Editing a nanobody against a DUF1643 protein

The target is a DUF1643 domain-containing protein from Eubacteriales.

Target sequence: MSMANTIETNSTVKTTAVFSKNRKDRYLLKAEWDSNKKSFAIIMTFPSSADELTLNQTTMLVSNEAIKNDFGSVSIVNVFSSINNEAPKIDKTNTSIVMRECENADTIIVAYGRNTSHEEEKRTF

Starting nanobody, numbered sequentially along the chain: QVQLVESGGGLVQTGDSLRLSCAASGRNFRIILMGWFRQAPGKERELVAAISTSDGTTYYADFAKGRFTISRDNAKNMLYLRMSSLKPEDTAVYYCAALVLERTGGSKTIDWYWGQGTQVTVSS

Backbone model:
Amino acid sequence: MSMANTIETNSTVKTTAVFSKNRKDRYLLKAEWDSNKKSFAIIMTFPSSADELTLNQTTMLVSNEAIKNDFGSVSIVNVFSSINNEAPKIDKTNTSIVMRECENADTIIVAYGRNTSHEEEKRTF
Amino acid sequence: QVQLVESGGGLVQTGDSLRLSCAASGRNFRIILMGWFRQAPGKERELVAAISTSDGTTYYADFAKGRFTISRDNAKNMLYLRMSSLKPEDTAVYYCAALVLERTGGSKTIDWYWGQGTQVTVSS
Repeated sequence: MSMANTIETNSTVKTTAVFSKNRKDRYLLKAEWDSNKKSFAIIMTFPSSADELTLNQTTMLVSNEAIKNDFGSVSIVNVFSSINNEAPKIDKTNTSIVMRECENADTIIVAYGRNTSHEEEKRTF
Repeated sequence: QVQLVESGGGLVQTGDSLRLSCAASGRNFRIILMGWFRQAPGKERELVAAISTSDGTTYYADFAKGRFTISRDNAKNMLYLRMSSLKPEDTAVYYCAALVLERTGGSKTIDWYWGQGTQVTVSS
């Protein structure tokens, strides 16, 4: 009786994180939930503390906006790869991964600082 | 493609101030971040300061904090570095750099672009 008025739905999200061996740099945080939909990349300044399992508020906001706009994946990359913005340097590995993710994305958003979550559409390339 | 042209270098004395300028030009590109880097003889190129193109957030190397100020004129794609209280250790070639997103033949590319550099020499 109670089961007749319910519906069960399921979802799978594949998350990927790419770190340096010492984990002081994060080069990529990616979530994919529908390979048949458009891909979305966002460029931020410094990586957050999030990883492929541990989300933070920024990661959730970006992912939810991508879902709302009918994207099937989001790639989060950064201008500088150092976690906690320690001694930022240009890292060739980071540049290569940023380039790859941006080349593969259907939409690229540039987002800097604390005000970027509500301005992402204004920075679309 | 983007071109970056620095100006404002020269020979100055310890304690002097100097302002560097960088003009960015070209078509079909978007600058994501601009910055100043420097390279002294025998040393690796190092970040001096960077500025976000979206909200003006700045980043400074420790040696630059309190002495150098980065700023940008977003409308003209001009980048500035005001350097004060200069020391002989600040002697280097200073490079303007930009992380640039370009669209070329339907493809999107992102990479760092560099000016040719401007020499700053600080005598004791």

All structures and binding outcomes here are computer predictions, not measurements.

The first trial changes binder Ser54 to Glu in the CDR2 loop. In summary, it is a predicted improvement. Both side chains rest against target Tyr112, so the contacts do not explain the gain, although the new negative charge may suit nearby target Arg123. This variant becomes the template, the best design so far, on which further edits are made.

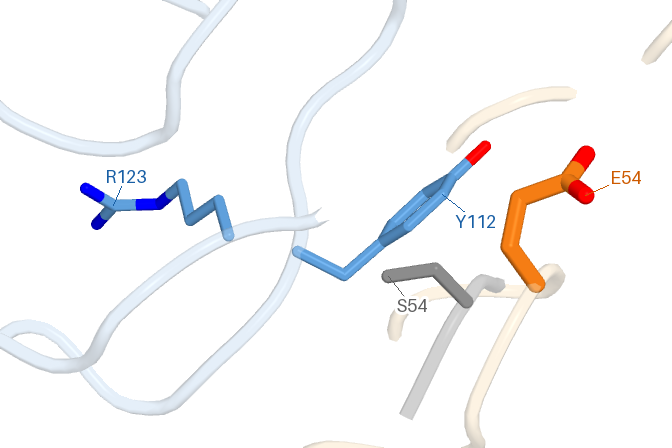
Binder Ser54 to Glu, with the old side chain gray, the new one orange, and target Tyr112 and Arg123 blue. Each close-up shows one of several predicted models, with close polar atoms joined by dashes; some don't hold up in repeat predictions, and the text doesn't count them.

Introducing Thr57 to Lys into CDR2 keeps predicted affinity about the same. Threonine grazes target Gly113 and Arg114, while lysine only brushes target Tyr112. Neither seems to contribute much, and Thr57 stays.

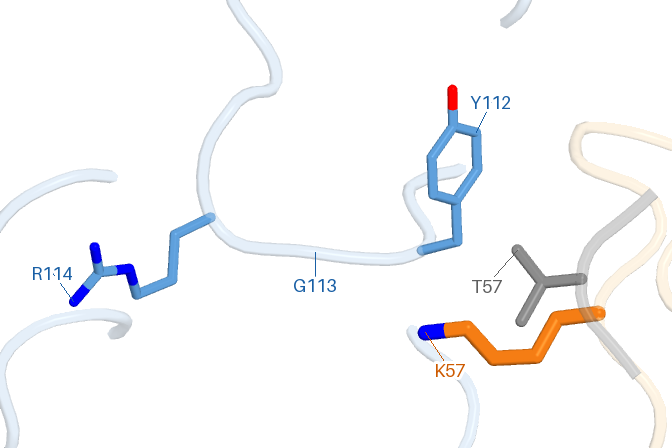
Binder Thr57 to Lys, with target Tyr112, Gly113 and Arg114.

Against the template, the CDR2 variant Asp55 to Ser ties on predicted affinity. Serine preserves the contact with target Tyr112 but gives up a hydrogen bond to the backbone of target Gly113, suggesting that this bond is dispensable. The template retains Asp55.

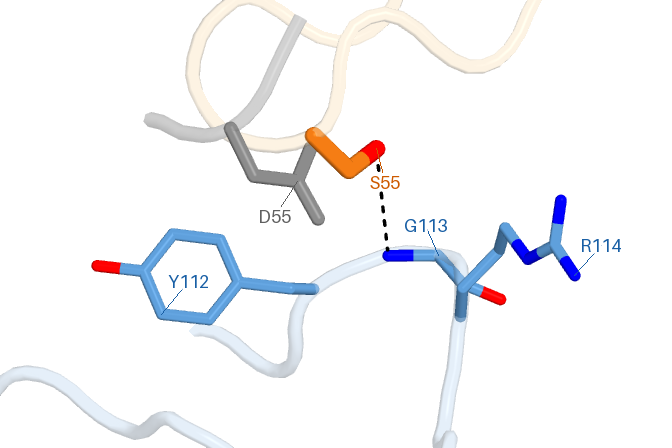
Binder Asp55 to Ser, beside target Tyr112, Gly113 and Arg114.

Following Ser52 to Asn in CDR2 and Asp111 to Asn in CDR3, the modelled complex is about equally stable. Ser52 skims target Tyr112, and its replacement adds only faint contacts with target Thr45 and Ala111. Binder Asn111 touches target Met99 more lightly than the aspartate does. Neither edit is kept.

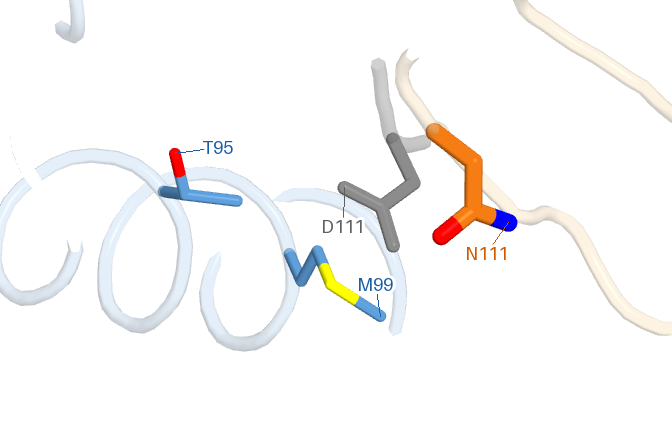
Binder Asp111 to Asn, with target Thr95 and Met99.

Predicted affinity after Tyr59 to His in CDR2 is essentially unchanged. Histidine still lies against target Thr45 and Phe46 but lacks tyrosine's hydrogen bonds to target Thr45 and the Gly113 backbone. Meanwhile, binder Ile32 gains contact with target Tyr112. Ring packing may matter more here than the bonds, or the new contact may compensate. Tyr59 stays.

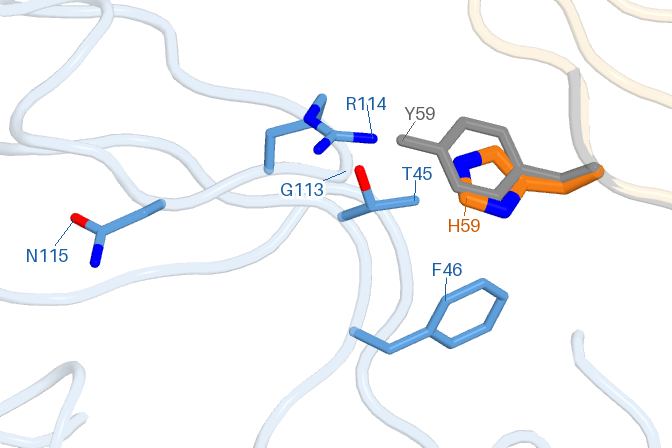
Binder Tyr59 to His, near target Thr45, Phe46 and Gly113.

With Lys108 to Ile in CDR3, the binder is predicted to perform worse than the template. Both side chains meet target Ile108, and isoleucine also reaches target Phe125. However, the hydrogen bond to the backbone of target Ala105 disappears, and binder Ile110 loses contact with target Met99. These losses plausibly outweigh the added hydrophobic contact, and the edit is dropped.

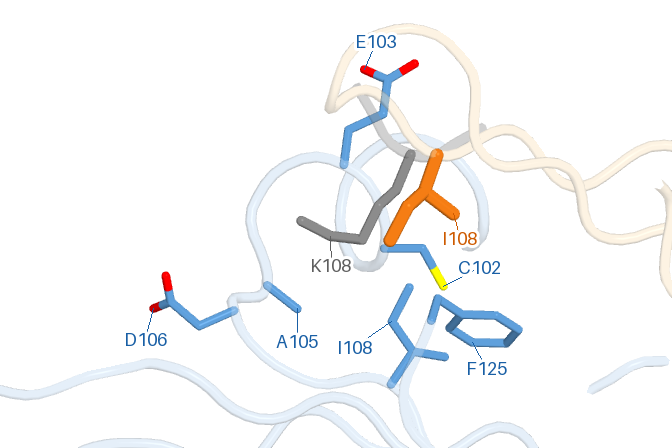
Binder Lys108 to Ile, with target Ala105, Ile108 and Phe125.

The next trial pairs Leu101 to Asn with Asp111 to Pro, both in CDR3. The prediction is a large setback. In the template, Leu101 brushes target Ile108 and Asp111 rests on target Met99, but the variant cannot be placed reliably for comparison. Asparagine may suit a nonpolar neighbor poorly, and proline may distort the loop. Neither effect is isolated, and both edits are discarded.

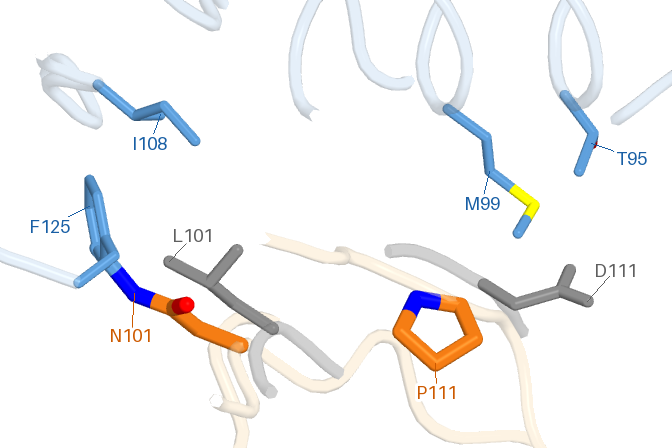
Binder Leu101 to Asn and Asp111 to Pro, with target Thr95, Met99, Ile108 and Phe125.

Introducing Ser52 to Asp in CDR2 and Ile110 to Leu in CDR3 sharply lowers predicted affinity. Beforehand, Ser52 hardly reaches target Tyr112, whereas Ile110 sits against Val98, Met99 and Cys102 on a target helix. Afterward, no dependable binding geometry emerges. Leucine is similarly hydrophobic but branches differently, which could spoil a close fit, though the aspartate may also contribute. The template stands.

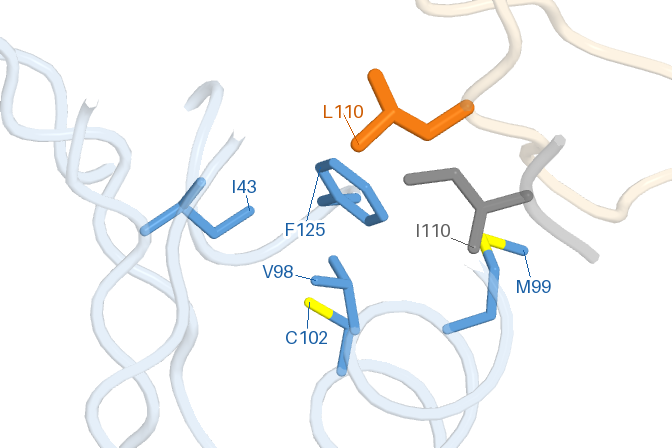
Binder Ile110 to Leu, near target Val98, Met99 and Cys102.

Against the template, the Ser52 to Ile variant ties on computed affinity. The larger side chain turns a glancing touch on target Tyr112 into fuller packing, and binder Lys108 picks up target Phe125. Extra contact evidently need not improve a prediction, and Ser52 remains.

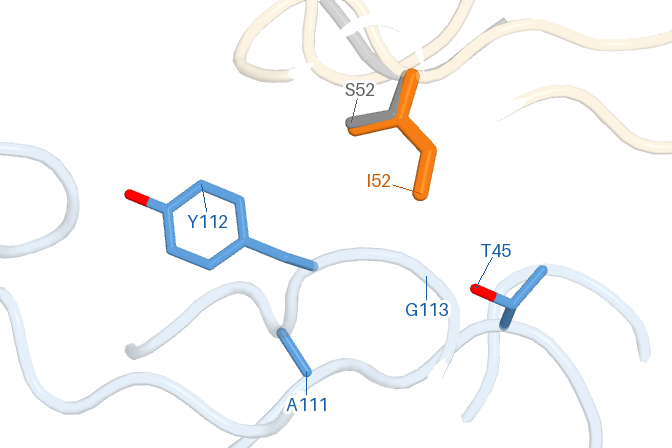
Binder Ser52 to Ile, with target Thr45, Ala111, Tyr112 and Gly113.

Following Ser52 to Asp and Glu54 to Thr in CDR2, the complex is predicted to be about as stable as before. Asp52 meets target Tyr112 more fully than serine does. Thr54 keeps glutamate's contact with that ring and also touches and hydrogen-bonds to target Arg123. Neither edit is adopted. Because Asp52 is tolerated here, binder Leu110 looks the likelier cause of the earlier loss, though the different partner edit leaves doubt.

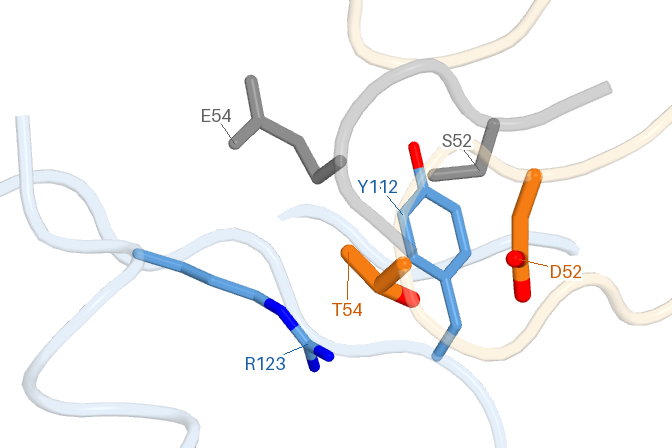
Binder Glu54 to Thr and Ser52 to Asp, with target Tyr112 and Arg123.

Predicted affinity after Thr53 to Trp in CDR2 is improved. Threonine has no lasting contact with the target, and tryptophan only grazes target Tyr112, so direct contact explains little. Binder Arg30 newly leans on target Val110, hinting that the bulky ring may act by adjusting the neighboring CDR1 loop. Trp53 joins Glu54 in the template.

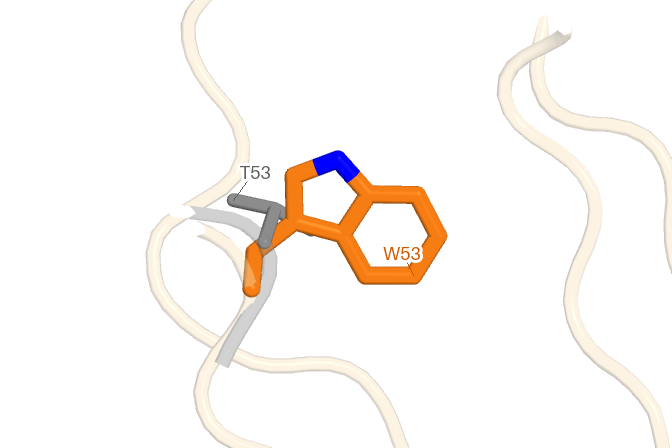
Binder Thr53 to Trp, with no target residue near enough to be drawn.

With Thr57 to Tyr in CDR2 and Trp112 to Phe in CDR3, the binder is predicted to perform far worse than the template. Thr57 merely skims target Arg114, but Trp112 spans target Val79, Phe80, Ile90 and Thr95. The variant's placement is uncertain. A smaller ring may cover this largely hydrophobic patch poorly, although the added tyrosine could also interfere. Both edits are dropped.

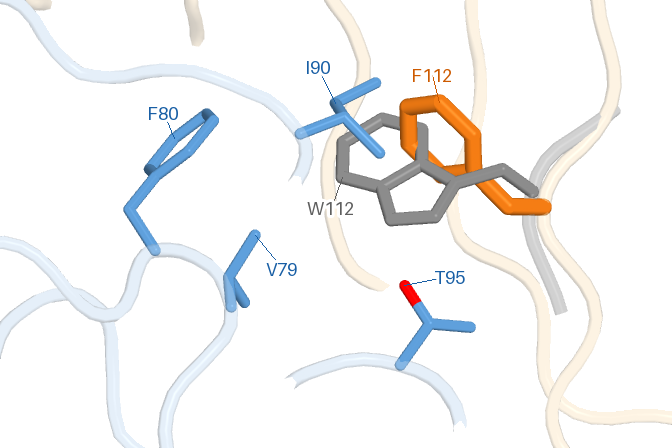
Binder Trp112 to Phe, overlaid on the template's pose, with target Val79, Phe80, Ile90 and Thr95.

The next trial combines Ile32 to Val in CDR1 with Leu99 to Phe in CDR3. The prediction is an improvement. Valine preserves isoleucine's contact with target Val110, while phenylalanine keeps leucine's contact with target Val79 and extends to Val98. Binder Leu101 also settles against target Ile108. Fuller hydrophobic coverage is a plausible reason, but the credit belongs to the pair, and both enter the template.

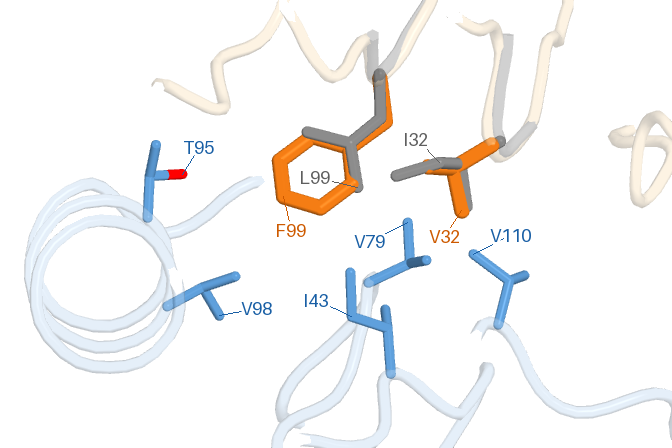
Binder Ile32 to Val and Leu99 to Phe, near target Val79, Val98 and Val110.

Introducing Leu33 to Lys in CDR1 and Asp55 to Ser in CDR2 greatly lowers predicted affinity. In the template, Leu33 lies against target Val79 and Phe80, and Asp55 against target Tyr112 and Arg114. The variant yields no trustworthy arrangement. Burying a charge against nonpolar side chains is generally costly, which makes lysine the main suspect. Neither edit is kept.

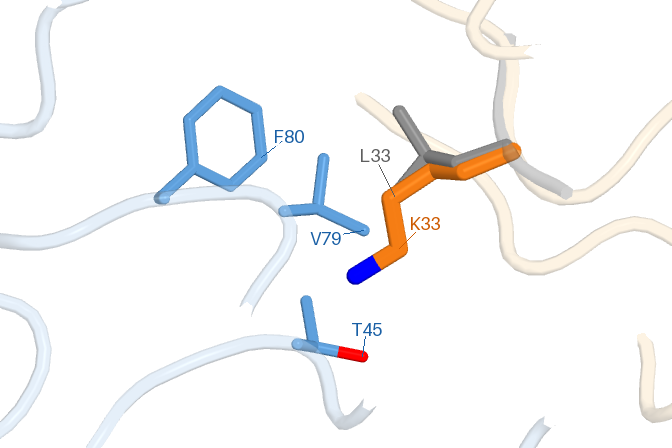
Binder Leu33 to Lys, overlaid on the template's pose, with target Thr45, Val79 and Phe80.

Against the same template, Asp55 to Ser alone ties on predicted affinity. Serine stays in touch with target Tyr112 while losing target Arg114. This points to binder Lys33 as the source of the preceding loss. Asp55 is retained.

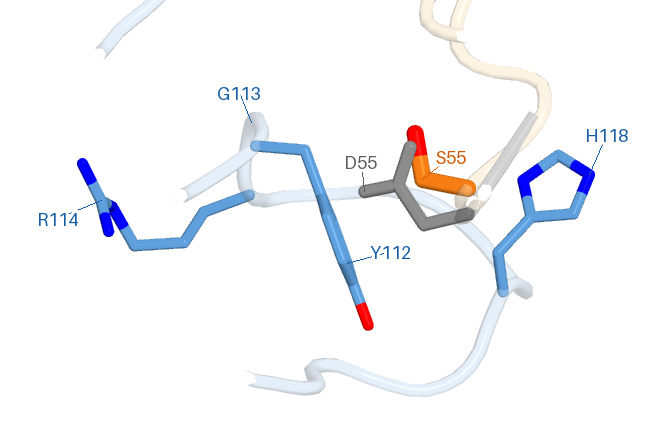
Binder Asp55 to Ser, with target Tyr112, Gly113, Arg114 and His118.

With Phe99 to Thr in CDR3, the binder is predicted to perform worse than the template. Threonine still meets target Val79 but no longer reaches Val98, and a new contact between binder Leu47 and target Phe80 apparently fails to compensate. The site seems to prefer a large nonpolar side chain, and Phe99 stays.

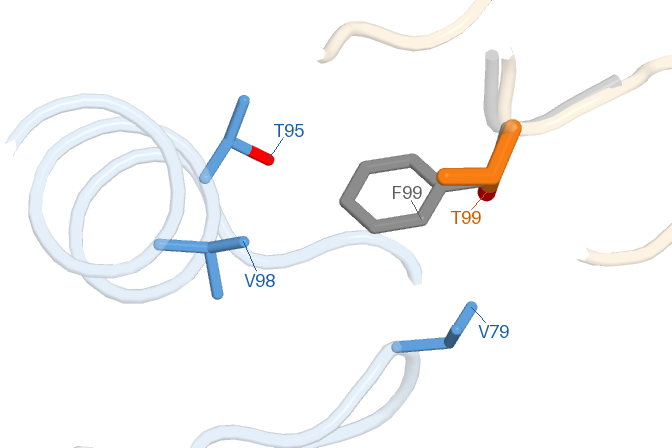
Binder Phe99 to Thr, with target Val79, Thr95 and Val98.

The best design overall carries Ile32 to Val, Thr53 to Trp, Ser54 to Glu and Leu99 to Phe. It is predicted to bind far better than the starting nanobody, through a confidently modelled interface.

Final sequence: QVQLVESGGGLVQTGDSLRLSCAASGRNFRIVLMGWFRQAPGKERELVAAISWEDGTTYYADFAKGRFTISRDNAKNMLYLRMSSLKPEDTAVYYCAAFVLERTGGSKTIDWYWGQGTQVTVSS

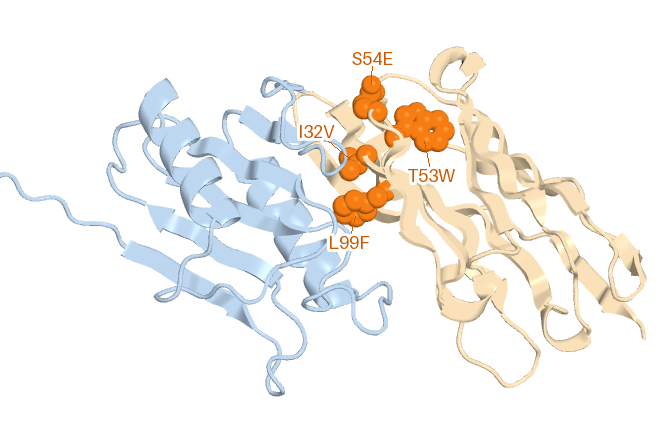
The whole final complex, with the target pale blue, the binder pale orange, and side chains that differ from the start as orange spheres.

Against this target, the predictions favor broad hydrophobic coverage of its Val79, Phe80 and Ile90 and the helix bearing Val98, Met99 and Cys102. The binder supplies this with aliphatic Leu33 and Ile110 and aromatic Phe99 and Trp112, supported by framework Phe37 and Trp114. Binder Leu101 adds nonpolar contact with target Ile108 and Phe125, while binder Arg30, Arg103 and Lys108 hydrogen-bond to the target's backbone.

Around target Tyr112, the predictions are more permissive. They favor a bulky Trp53 and an acidic Glu54 in the binder, and tolerate several replacements at binder positions 52, 55, 57 and 59 without rewarding them. They argue against a charge at binder position 33, a small polar residue at 99, and trading the hydrogen-bonding Lys108 for isoleucine. On the less certain evidence of paired edits, they also favor preserving binder Leu101, Ile110 and Trp112 and keeping proline out of position 111.